# Changes to an antibody Fv against Cytophaga UPF0102 protein CHU_0465

The target, CHU_0465 (residues written without a prefix): MEHIQKGIAGEQKACAFLEQQGYKIIEKNLRIGKGEIDLIAVHNNCMCFIEVKYRKHNRYGFPEEFVTQKKLLKIQETAEAYIYTVNWQGRIRFDVVAITGEELPVHLMDVTL

The starting Fv (heavy chain H: and light chain L:, each numbered sequentially): VH: EVQLEQSGAELMKPGASVKISCKATGYTYTDFYLEWIKQRPGHSLEWIGEISVGKGYTYYNEKVKGKVTFTADASSNTAYMQLSSLTSEDSAVYYCARYTVPSSYWGQGTTLTVSS VL: DIELTQSPATLSVTPGDSVSLSCRASQSVEFFLHWYQQKSHESPRLLIKYATQLLSGIPSRFSGSGSGTDFTLSINSVETEDFGVYFCQQRFGTPKTFGGGTKLDIK

The predicted pose of the binder on its target:
């Protein structure tokens, strides 16, 4: 039960966590062509493109342990299409929200640096 | 070519429960959100919430907490909304809708009448 | 909740007139404001997304403008098929909300 609920609830936990931090969730499961983005949120005039990752253990490291370079490039391509579509003029950022069991989500900001 | 087909009109008594269905056809992507919208006669549209048909994630408008429950059957691309403890204020047309970045698709609506 | 206030509630016009419908948000929704048309006994139909972007197949006499809190839907030279109710919707905050609507009636 808990493992199934954790997998199903991962996006919901990320959304709740981000909303508590003042983020506005504007898209979930965005698809443009073959590109996919888990969450898109806006906070302080910054549009954040967010990958949600479920992890088996509570271990933190460099961003590449959560999102590969190849995946980041695909997310960036899809984000560019979205930005054009909605005519976004503000700042942008690429983030990871990591979900580990029942623990608080970990928000890794600006993982393209 | 995406189509949303809803179940037929319902006439219910106060206190009962009802389940309205919305089936997506014209197959595009199987992991998508379906939204539910309420419209009482002569009133505006009210967003009830949404469900991810493929993953079962649900998000509810706080105003309907305890009134509605969303479920989905991914194998049939069908979403369900159950309304419980019906009152006359639940009498409305209920729409399901699929929002996409380039467009929006709406079901034909399901009329619910709650009368004693 | 982000409240959307539409004005006027009703607008009576003759075909050929040009009209503007207002939608005001209680707080900024950036460009995440969409316009729908609903004809009698029909489901709503999306006309304009992201405040200004006309959907494919919608006549060019429709246009949208605004950002933040103040938005306008304009119809140049209203045609008989344009009569109905127009709703704005914000998709920036949760819950997503609609305005109260503007009914466009034939005079």

All structures and outcomes below were computed by a prediction model rather than measured, so real binding may differ.

## Design 1: L:Glu30→Ser and L:Phe32→Val

With L:Glu30→Ser and L:Phe32→Val, the Fv was predicted to bind much more weakly than the starting baseline. In CDR-L1, L:Glu30 had rested against Trp88 and L:Phe32 against the hydrophobic Ile26, Met47 and Val86. The variant could not be placed reliably, perhaps because the shorter side chains left this patch uncovered.

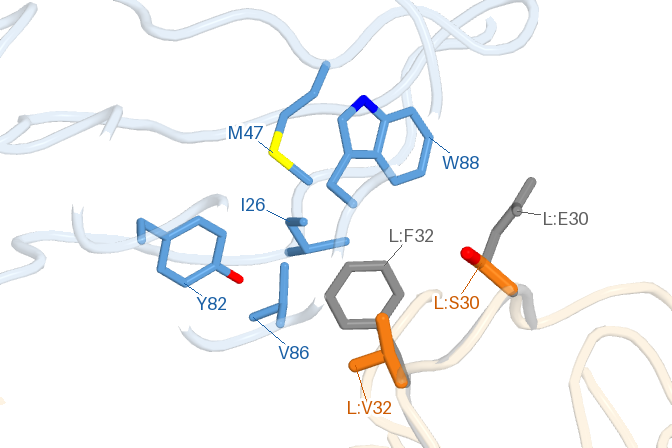
L:Phe32→Val and L:Glu30→Ser are overlaid on the baseline pose, with old side chains gray, new ones orange, and target residues including Ile26, Met47 and Trp88 blue. In every panel, a dashed line is a polar contact in that particular model; the description keeps to bonds found in a majority of the models.

## Design 2: H:Ser103→Asp and L:Thr94→Ser

The changes H:Ser103→Asp and L:Thr94→Ser left predicted binding essentially unchanged and were not kept. Neither serine nor aspartate at H:103, in CDR-H3, engaged the target consistently. In CDR-L3, L:Thr94 had only grazed Glu19, so little was apparently lost when serine made no lasting contact.

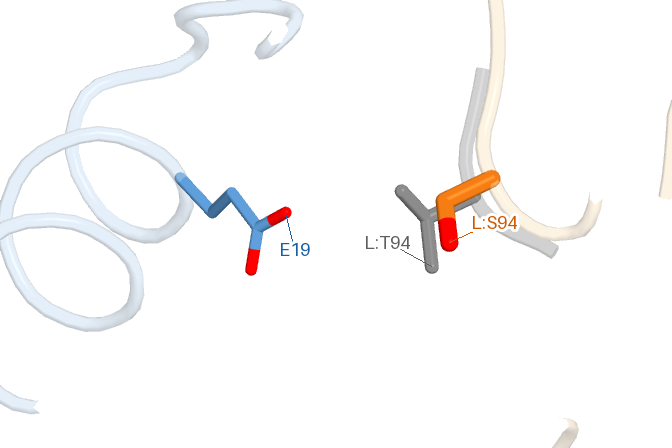
L:Thr94→Ser is shown with the target's Glu19.

## Design 3: L:Tyr50→Trp and L:Phe92→Met

The predicted effect of L:Tyr50→Trp with L:Phe92→Met was strongly negative. L:Tyr50 in CDR-L2 had hydrogen-bonded to Glu27 and leaned on Thr85 and Val86, while L:Phe92 in CDR-L3 lay across the strand residues Lys24, Ile26 and Val42. No dependable complex emerged. Tryptophan is bulkier and lacks the hydroxyl, and methionine has no flat ring, so either could have spoiled the fit.

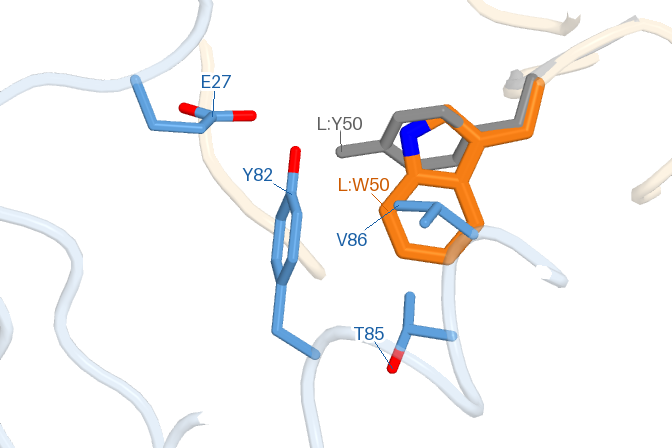
L:Tyr50→Trp is superimposed on the baseline pose near Glu27, Tyr82, Thr85 and Val86.

## Design 4: H:Tyr59→Val and L:Phe31→Tyr

The design carrying H:Tyr59→Val and L:Phe31→Tyr came out far behind in the prediction. H:Tyr59 in CDR-H2 had made a hydrogen bond to Glu11 and touched Gln12, Cys15 and Lys28, whereas L:Phe31 only brushed Val86 and Asn87. The variant's position on the target was uncertain. Losing the well-connected tyrosine seemed the likelier cause, though the changes were not separated.

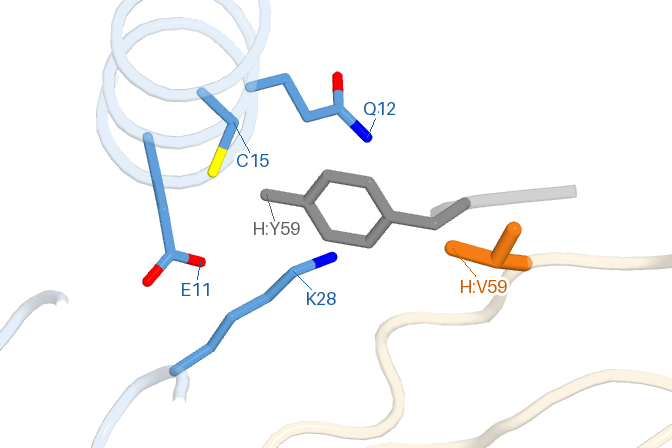
H:Tyr59→Val appears among Glu11, Gln12, Cys15 and Lys28.

## Design 5: L:Phe31→Ile and L:Lys96→Arg

Together, L:Phe31→Ile and L:Lys96→Arg were predicted to boost binding, and this design became the baseline. Isoleucine settled against Val86 and Trp88, where phenylalanine had made only glancing contact with the target. Its neighbour L:Phe32 left Val86 and picked up Val42 and Trp88.

In CDR-L3, L:Lys96 had placed a positive charge near Lys28. Arginine is positive too, but its longer side chain donated hydrogen bonds to the backbone of Ile25 and Ile26. Those bonds, the closer hydrophobic fit, or both could account for the gain.

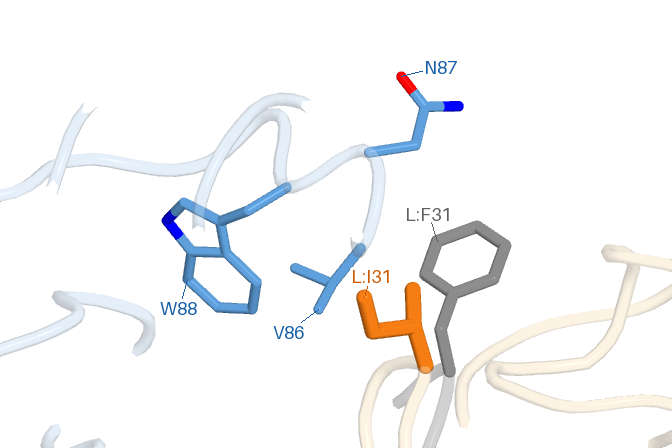
L:Phe31→Ile is shown beside Val86, Asn87 and Trp88.

## Design 6: H:Glu50→Tyr and L:Tyr50→Val

Pairing H:Glu50→Tyr with L:Tyr50→Val was predicted to diminish binding greatly. H:Glu50 had formed a salt bridge with Lys28, and L:Tyr50 had rested on Val86. The Fv now docked differently, with the new tyrosine against Phe62 and Pro63 and hydrogen-bonded to the backbone of Gly61 and Phe62, and the valine on Leu73. These contacts apparently did not make up for the original arrangement.

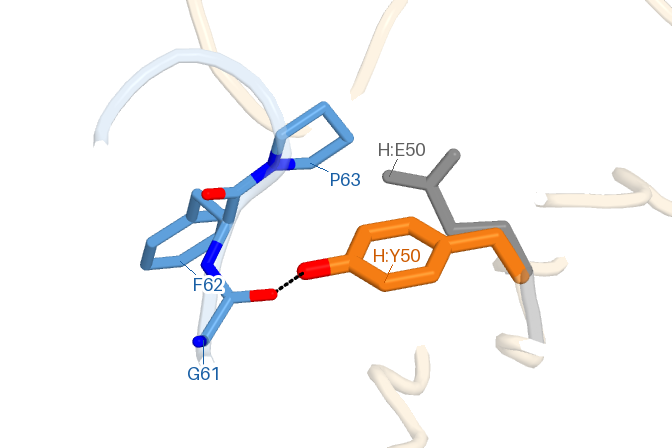
H:Glu50→Tyr is shown with Gly61, Phe62 and Pro63, the baseline Fv overlaid on the new pose.

## Design 7: H:Tyr29→Phe and L:Arg96→Lys

H:Tyr29→Phe and the reversion L:Arg96→Lys had a negative predicted effect. In CDR-H1, phenylalanine did not maintain the tyrosine's contact with Arg31. H:Asp31 instead packed and formed a salt bridge there, giving up its hydrogen bond to Asn29. Lysine lost the backbone bonds to Ile25 and Ile26 and again sat near the like-charged Lys28. This suggested that L:Arg96 mattered, although either change could have contributed.

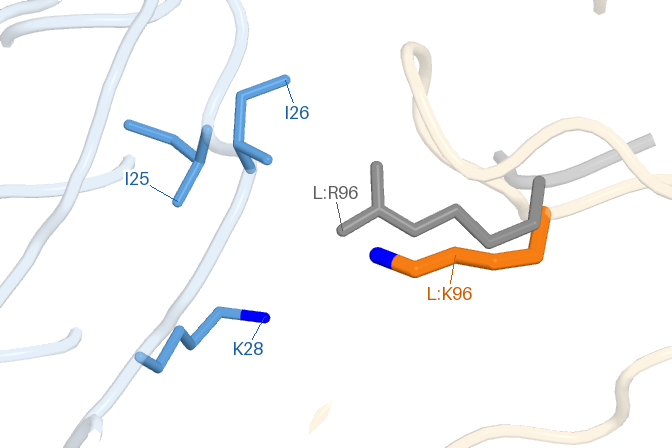
L:Arg96→Lys is drawn with Ile25, Ile26 and Lys28.

## Design 8: H:Tyr33→Arg and L:Arg96→Pro

An Fv with H:Tyr33→Arg and L:Arg96→Pro was predicted to bind far more weakly. H:Tyr33 had hydrogen-bonded to Glu11 while lying against Lys28 and Asn29. No convincing placement was found, but arginine at H:33 would plausibly repel Lys28, and proline could not replace the hydrogen bonds from L:Arg96 to the target backbone.

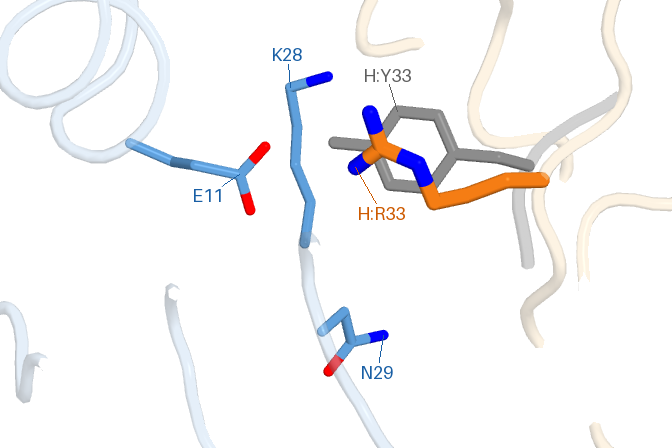
H:Tyr33→Arg is laid onto the baseline pose beside Glu11, Lys28 and Asn29.

## Design 9: L:Glu30→Asp and L:Arg96→Tyr

The combination of L:Glu30→Asp and L:Arg96→Tyr came out behind in the prediction. Aspartate preserved the contact with Trp88. Tyrosine kept a hydrogen bond to the backbone of Ile25 but not of Ile26, and L:Phe92 also lost touch with Ile26. The looser hold on this strand pointed tentatively to the change at L:96.

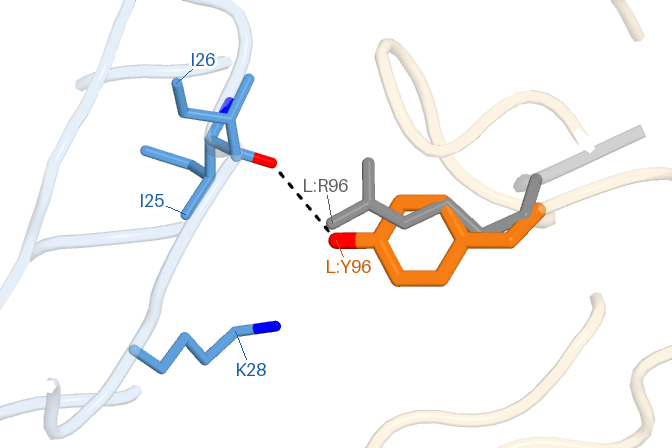
L:Arg96→Tyr appears next to Ile25, Ile26 and Lys28.

## Design 10: L:Glu30→Leu and L:Tyr50→Thr

For L:Glu30→Leu with L:Tyr50→Thr, the predicted effect was sharply negative. The old side chains had touched Trp88 and Val86, respectively, and the variant had no well-defined binding mode. Leucine can usually pack against tryptophan, so threonine's short reach was a plausible cause, though losing the charge at L:30 may also have mattered.

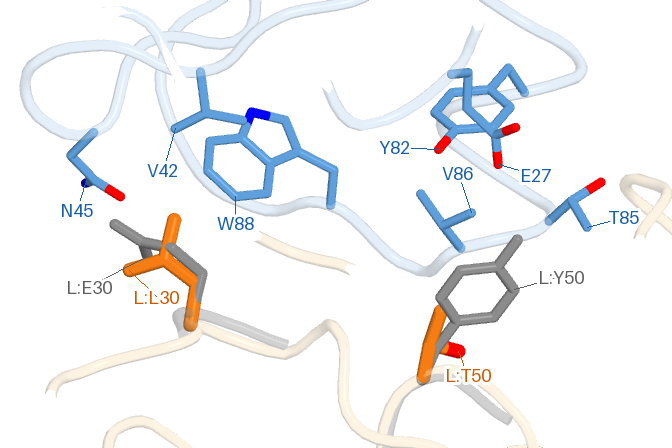
L:Glu30→Leu and L:Tyr50→Thr are shown with target residues including Glu27, Val86 and Trp88.

## Design 11: H:Glu50→Thr and L:Tyr50→Met

H:Glu50→Thr and L:Tyr50→Met put the design far behind the baseline in the prediction. Threonine could not reproduce the salt bridge to Lys28, and methionine replaced the ring on Val86 with a flexible chain. Either loss might explain why the Fv could no longer be positioned with confidence.

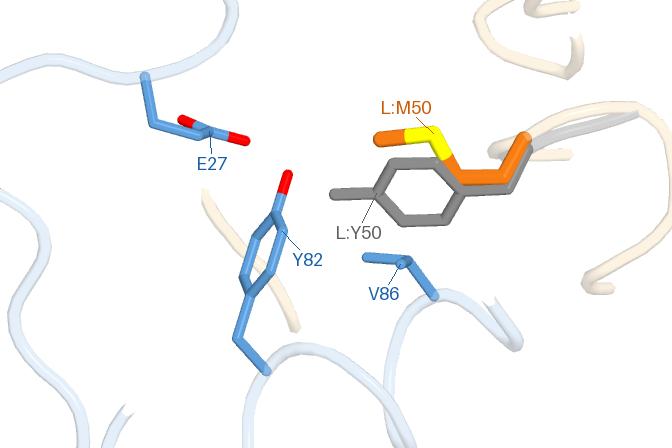
L:Tyr50→Met is overlaid on the baseline pose with Glu27, Tyr82 and Val86.

## Design 12: H:Pro102→Asp and L:Glu30→Asp

With H:Pro102→Asp and L:Glu30→Asp, the Fv was predicted to bind more tightly, and both changes joined the baseline. In CDR-H3, proline had made no consistent contact, and aspartate merely skimmed Thr85. L:Asp30 lay against Trp88 as glutamate had. These contacts did not explain the gain, although removing proline may have let the loop relax.

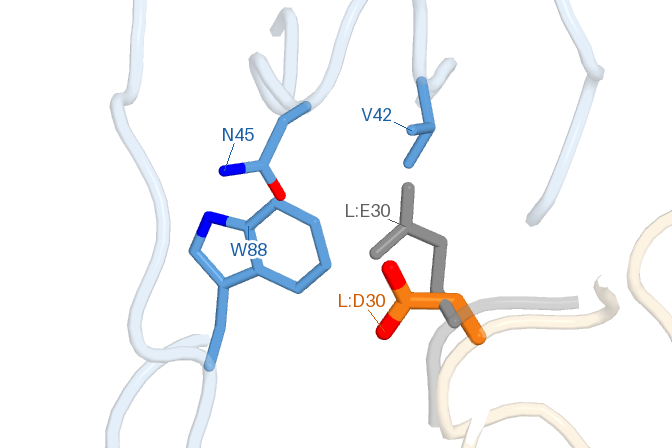
L:Glu30→Asp is drawn near Val42, Asn45 and Trp88.

## Design 13: H:Tyr29→Phe and H:Phe32→Tyr

The CDR-H1 changes H:Tyr29→Phe and H:Phe32→Tyr were predicted to diminish binding. H:29 again lost Arg31, which instead met the new H:Tyr32 and formed a salt bridge with H:Asp31. The old H:Phe32 had only grazed Asn29. Further away, H:Glu50 gained packing against Lys28, but H:Tyr59 lost its hydrogen bond to Glu11 and its contacts with Gln12 and Cys15. The losses along that helix may have outweighed the gains.

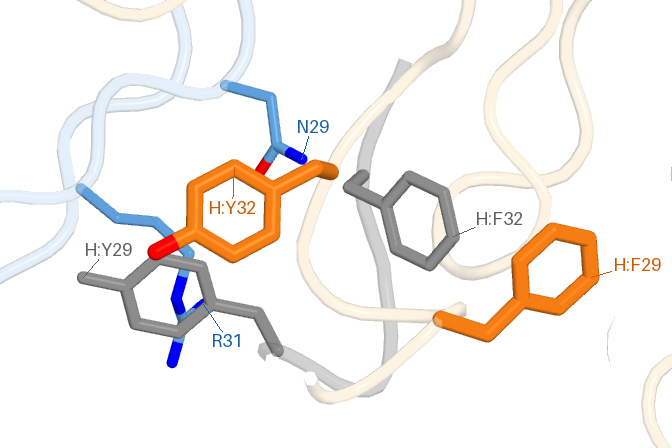
H:Tyr29→Phe and H:Phe32→Tyr are shown with Asn29 and Arg31, the baseline Fv superimposed on the new pose.

## Design 14: H:Tyr29→Met and L:Phe92→Leu

H:Tyr29→Met combined with L:Phe92→Leu had a large negative predicted effect. It removed the rings that had lain against Arg31 and across Lys24, Ile26 and Val42, and no trustworthy pose remained. Both replacements are hydrophobic, which suggested that aromatic shape mattered at one or both positions.

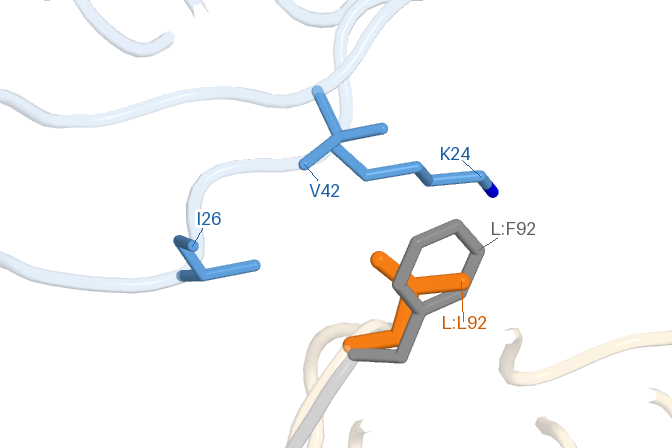
L:Phe92→Leu appears with Lys24, Ile26 and Val42.

## Design 15: H:Asp102→Arg and L:Asp30→Glu

After H:Asp102→Arg and L:Asp30→Glu, the Fv was predicted to bind much more weakly. Arginine, like aspartate, only brushed Thr85, but the Fv shifted on the target. L:30 lost Trp88, H:Tyr33 lost Asn29, and L:Tyr50 lost the hydrogen bond it made to Glu27 in the baseline. A larger, oppositely charged residue in CDR-H3 may have prompted the shift, though the longer acid at L:30 could have shared in it.

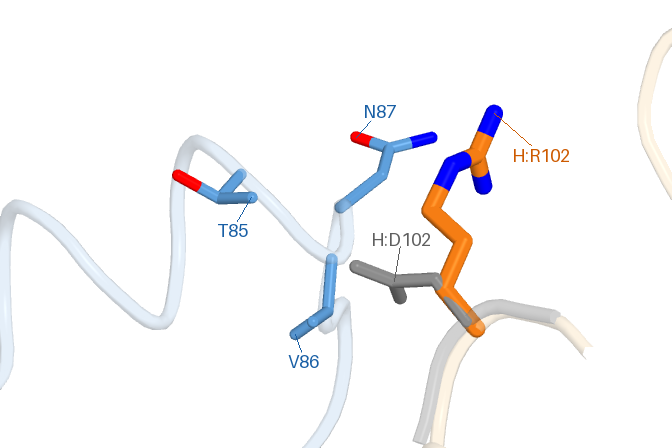
H:Asp102→Arg is shown near Thr85, Val86 and Asn87, with the baseline Fv laid onto the new pose.

## Design 16: H:Tyr57→Arg and L:Phe32→Tyr

In the prediction, H:Tyr57→Arg with L:Phe32→Tyr came out far behind. H:Tyr57 in CDR-H2 had covered Ala9, Glu11 and Gln12, and L:Phe32 had nestled among Ile26, Val42, Met47 and Trp88. The new complex was too uncertain to interpret. Burying a hydroxyl in that nonpolar cluster could have been costly, as could losing the ring at H:57.

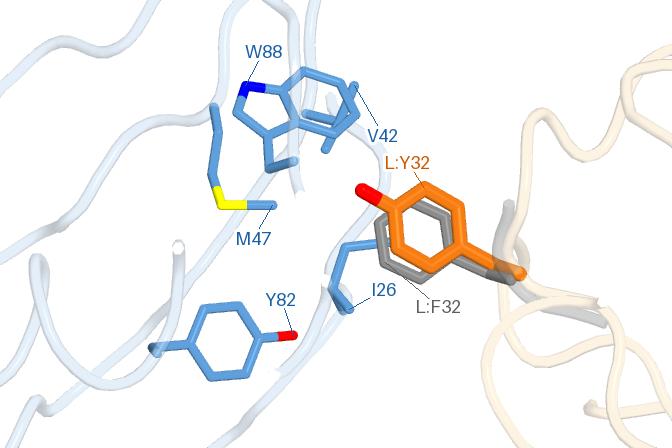
L:Phe32→Tyr is superimposed on the baseline pose among Ile26, Val42, Met47, Tyr82 and Trp88.

## Design 17: L:Asp30→Glu and L:Ile31→Pro

The adjacent changes L:Asp30→Glu and L:Ile31→Pro were predicted to diminish binding severely. The two positions lost their contacts with Trp88 and Val86, respectively. L:Phe32 also came away from Val42 and Trp88, and L:Tyr50 no longer bonded to Glu27. Proline may have distorted CDR-L1, although glutamate had also lost Trp88 in design 15 without it.

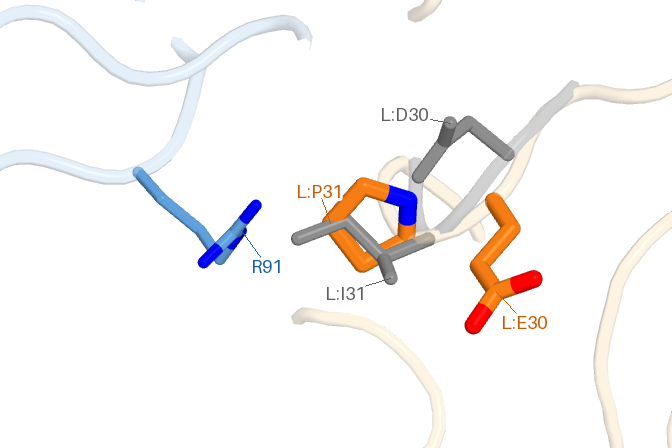
L:Ile31→Pro and L:Asp30→Glu are drawn with the target's Arg91, the baseline Fv overlaid on the new pose.

## Design 18: L:Phe32→Glu and L:Tyr50→Asp

Introducing L:Phe32→Glu and L:Tyr50→Asp had a strongly negative predicted effect, and no reliable pose was found. In the baseline arrangement, glutamate would have put a charge into the hydrophobic cluster around Ile26 and Met47. Aspartate would have faced Glu27, probably trading the tyrosine's hydrogen bond for repulsion.

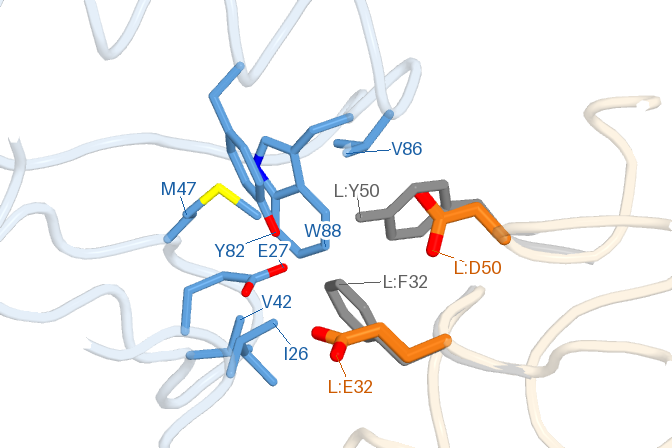
L:Phe32→Glu and L:Tyr50→Asp are laid onto the baseline pose with target residues including Ile26, Glu27, Met47 and Val86.

## The resulting Fv

Design 12 was the best overall, carrying H:Pro102→Asp, L:Glu30→Asp, L:Phe31→Ile and L:Lys96→Arg. It was predicted to bind much more tightly than the starting Fv, with a confidently modelled interface.

Its sequence: VH: EVQLEQSGAELMKPGASVKISCKATGYTYTDFYLEWIKQRPGHSLEWIGEISVGKGYTYYNEKVKGKVTFTADASSNTAYMQLSSLTSEDSAVYYCARYTVDSSYWGQGTTLTVSS VL: DIELTQSPATLSVTPGDSVSLSCRASQSVDIFLHWYQQKSHESPRLLIKYATQLLSGIPSRFSGSGSGTDFTLSINSVETEDFGVYFCQQRFGTPRTFGGGTKLDIK

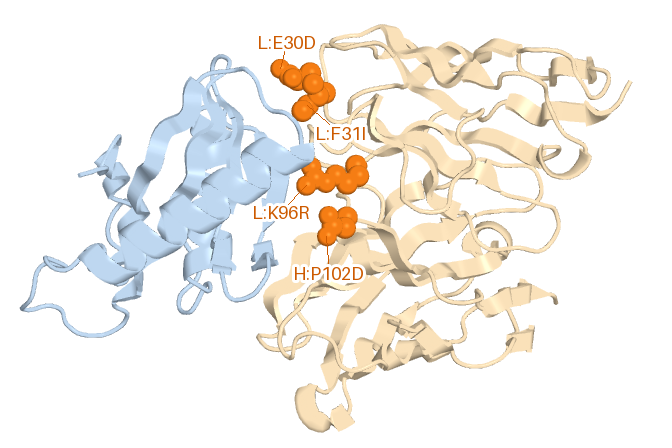
The whole complex is shown with the target pale blue, the Fv pale orange and the side chains that differ from the start as orange spheres.

## What the predictions favored

Changes always came in pairs, so preferences at single positions remained inferences. On the light chain, the predictions favored nonpolar cover for Ile26, Val42, Met47, Val86 and Trp88, supplied by phenylalanines at L:32 and L:92 and isoleucine at L:31. Around that patch, they favored arginine at L:96 for the backbone of Ile25 and Ile26, and tyrosine at L:50 for Glu27 and Val86. Aspartates at L:30 and H:102 were favored as a pair.

On the heavy chain, they favored tyrosines at H:33, H:57 and H:59 around Glu11 and Gln12, another at H:29 against Arg31, and glutamate at H:50 opposite Lys28. H:Val101 rested on Tyr82 and Thr85 but was never varied.

The changes to avoid, by these predictions, were replacing the interface's well-packed aromatic residues even with close relatives, putting polar groups into the hydrophobic patch, removing the salt bridge to Lys28, adding like charges beside Glu27 or Lys28, and placing proline at L:31 or L:96.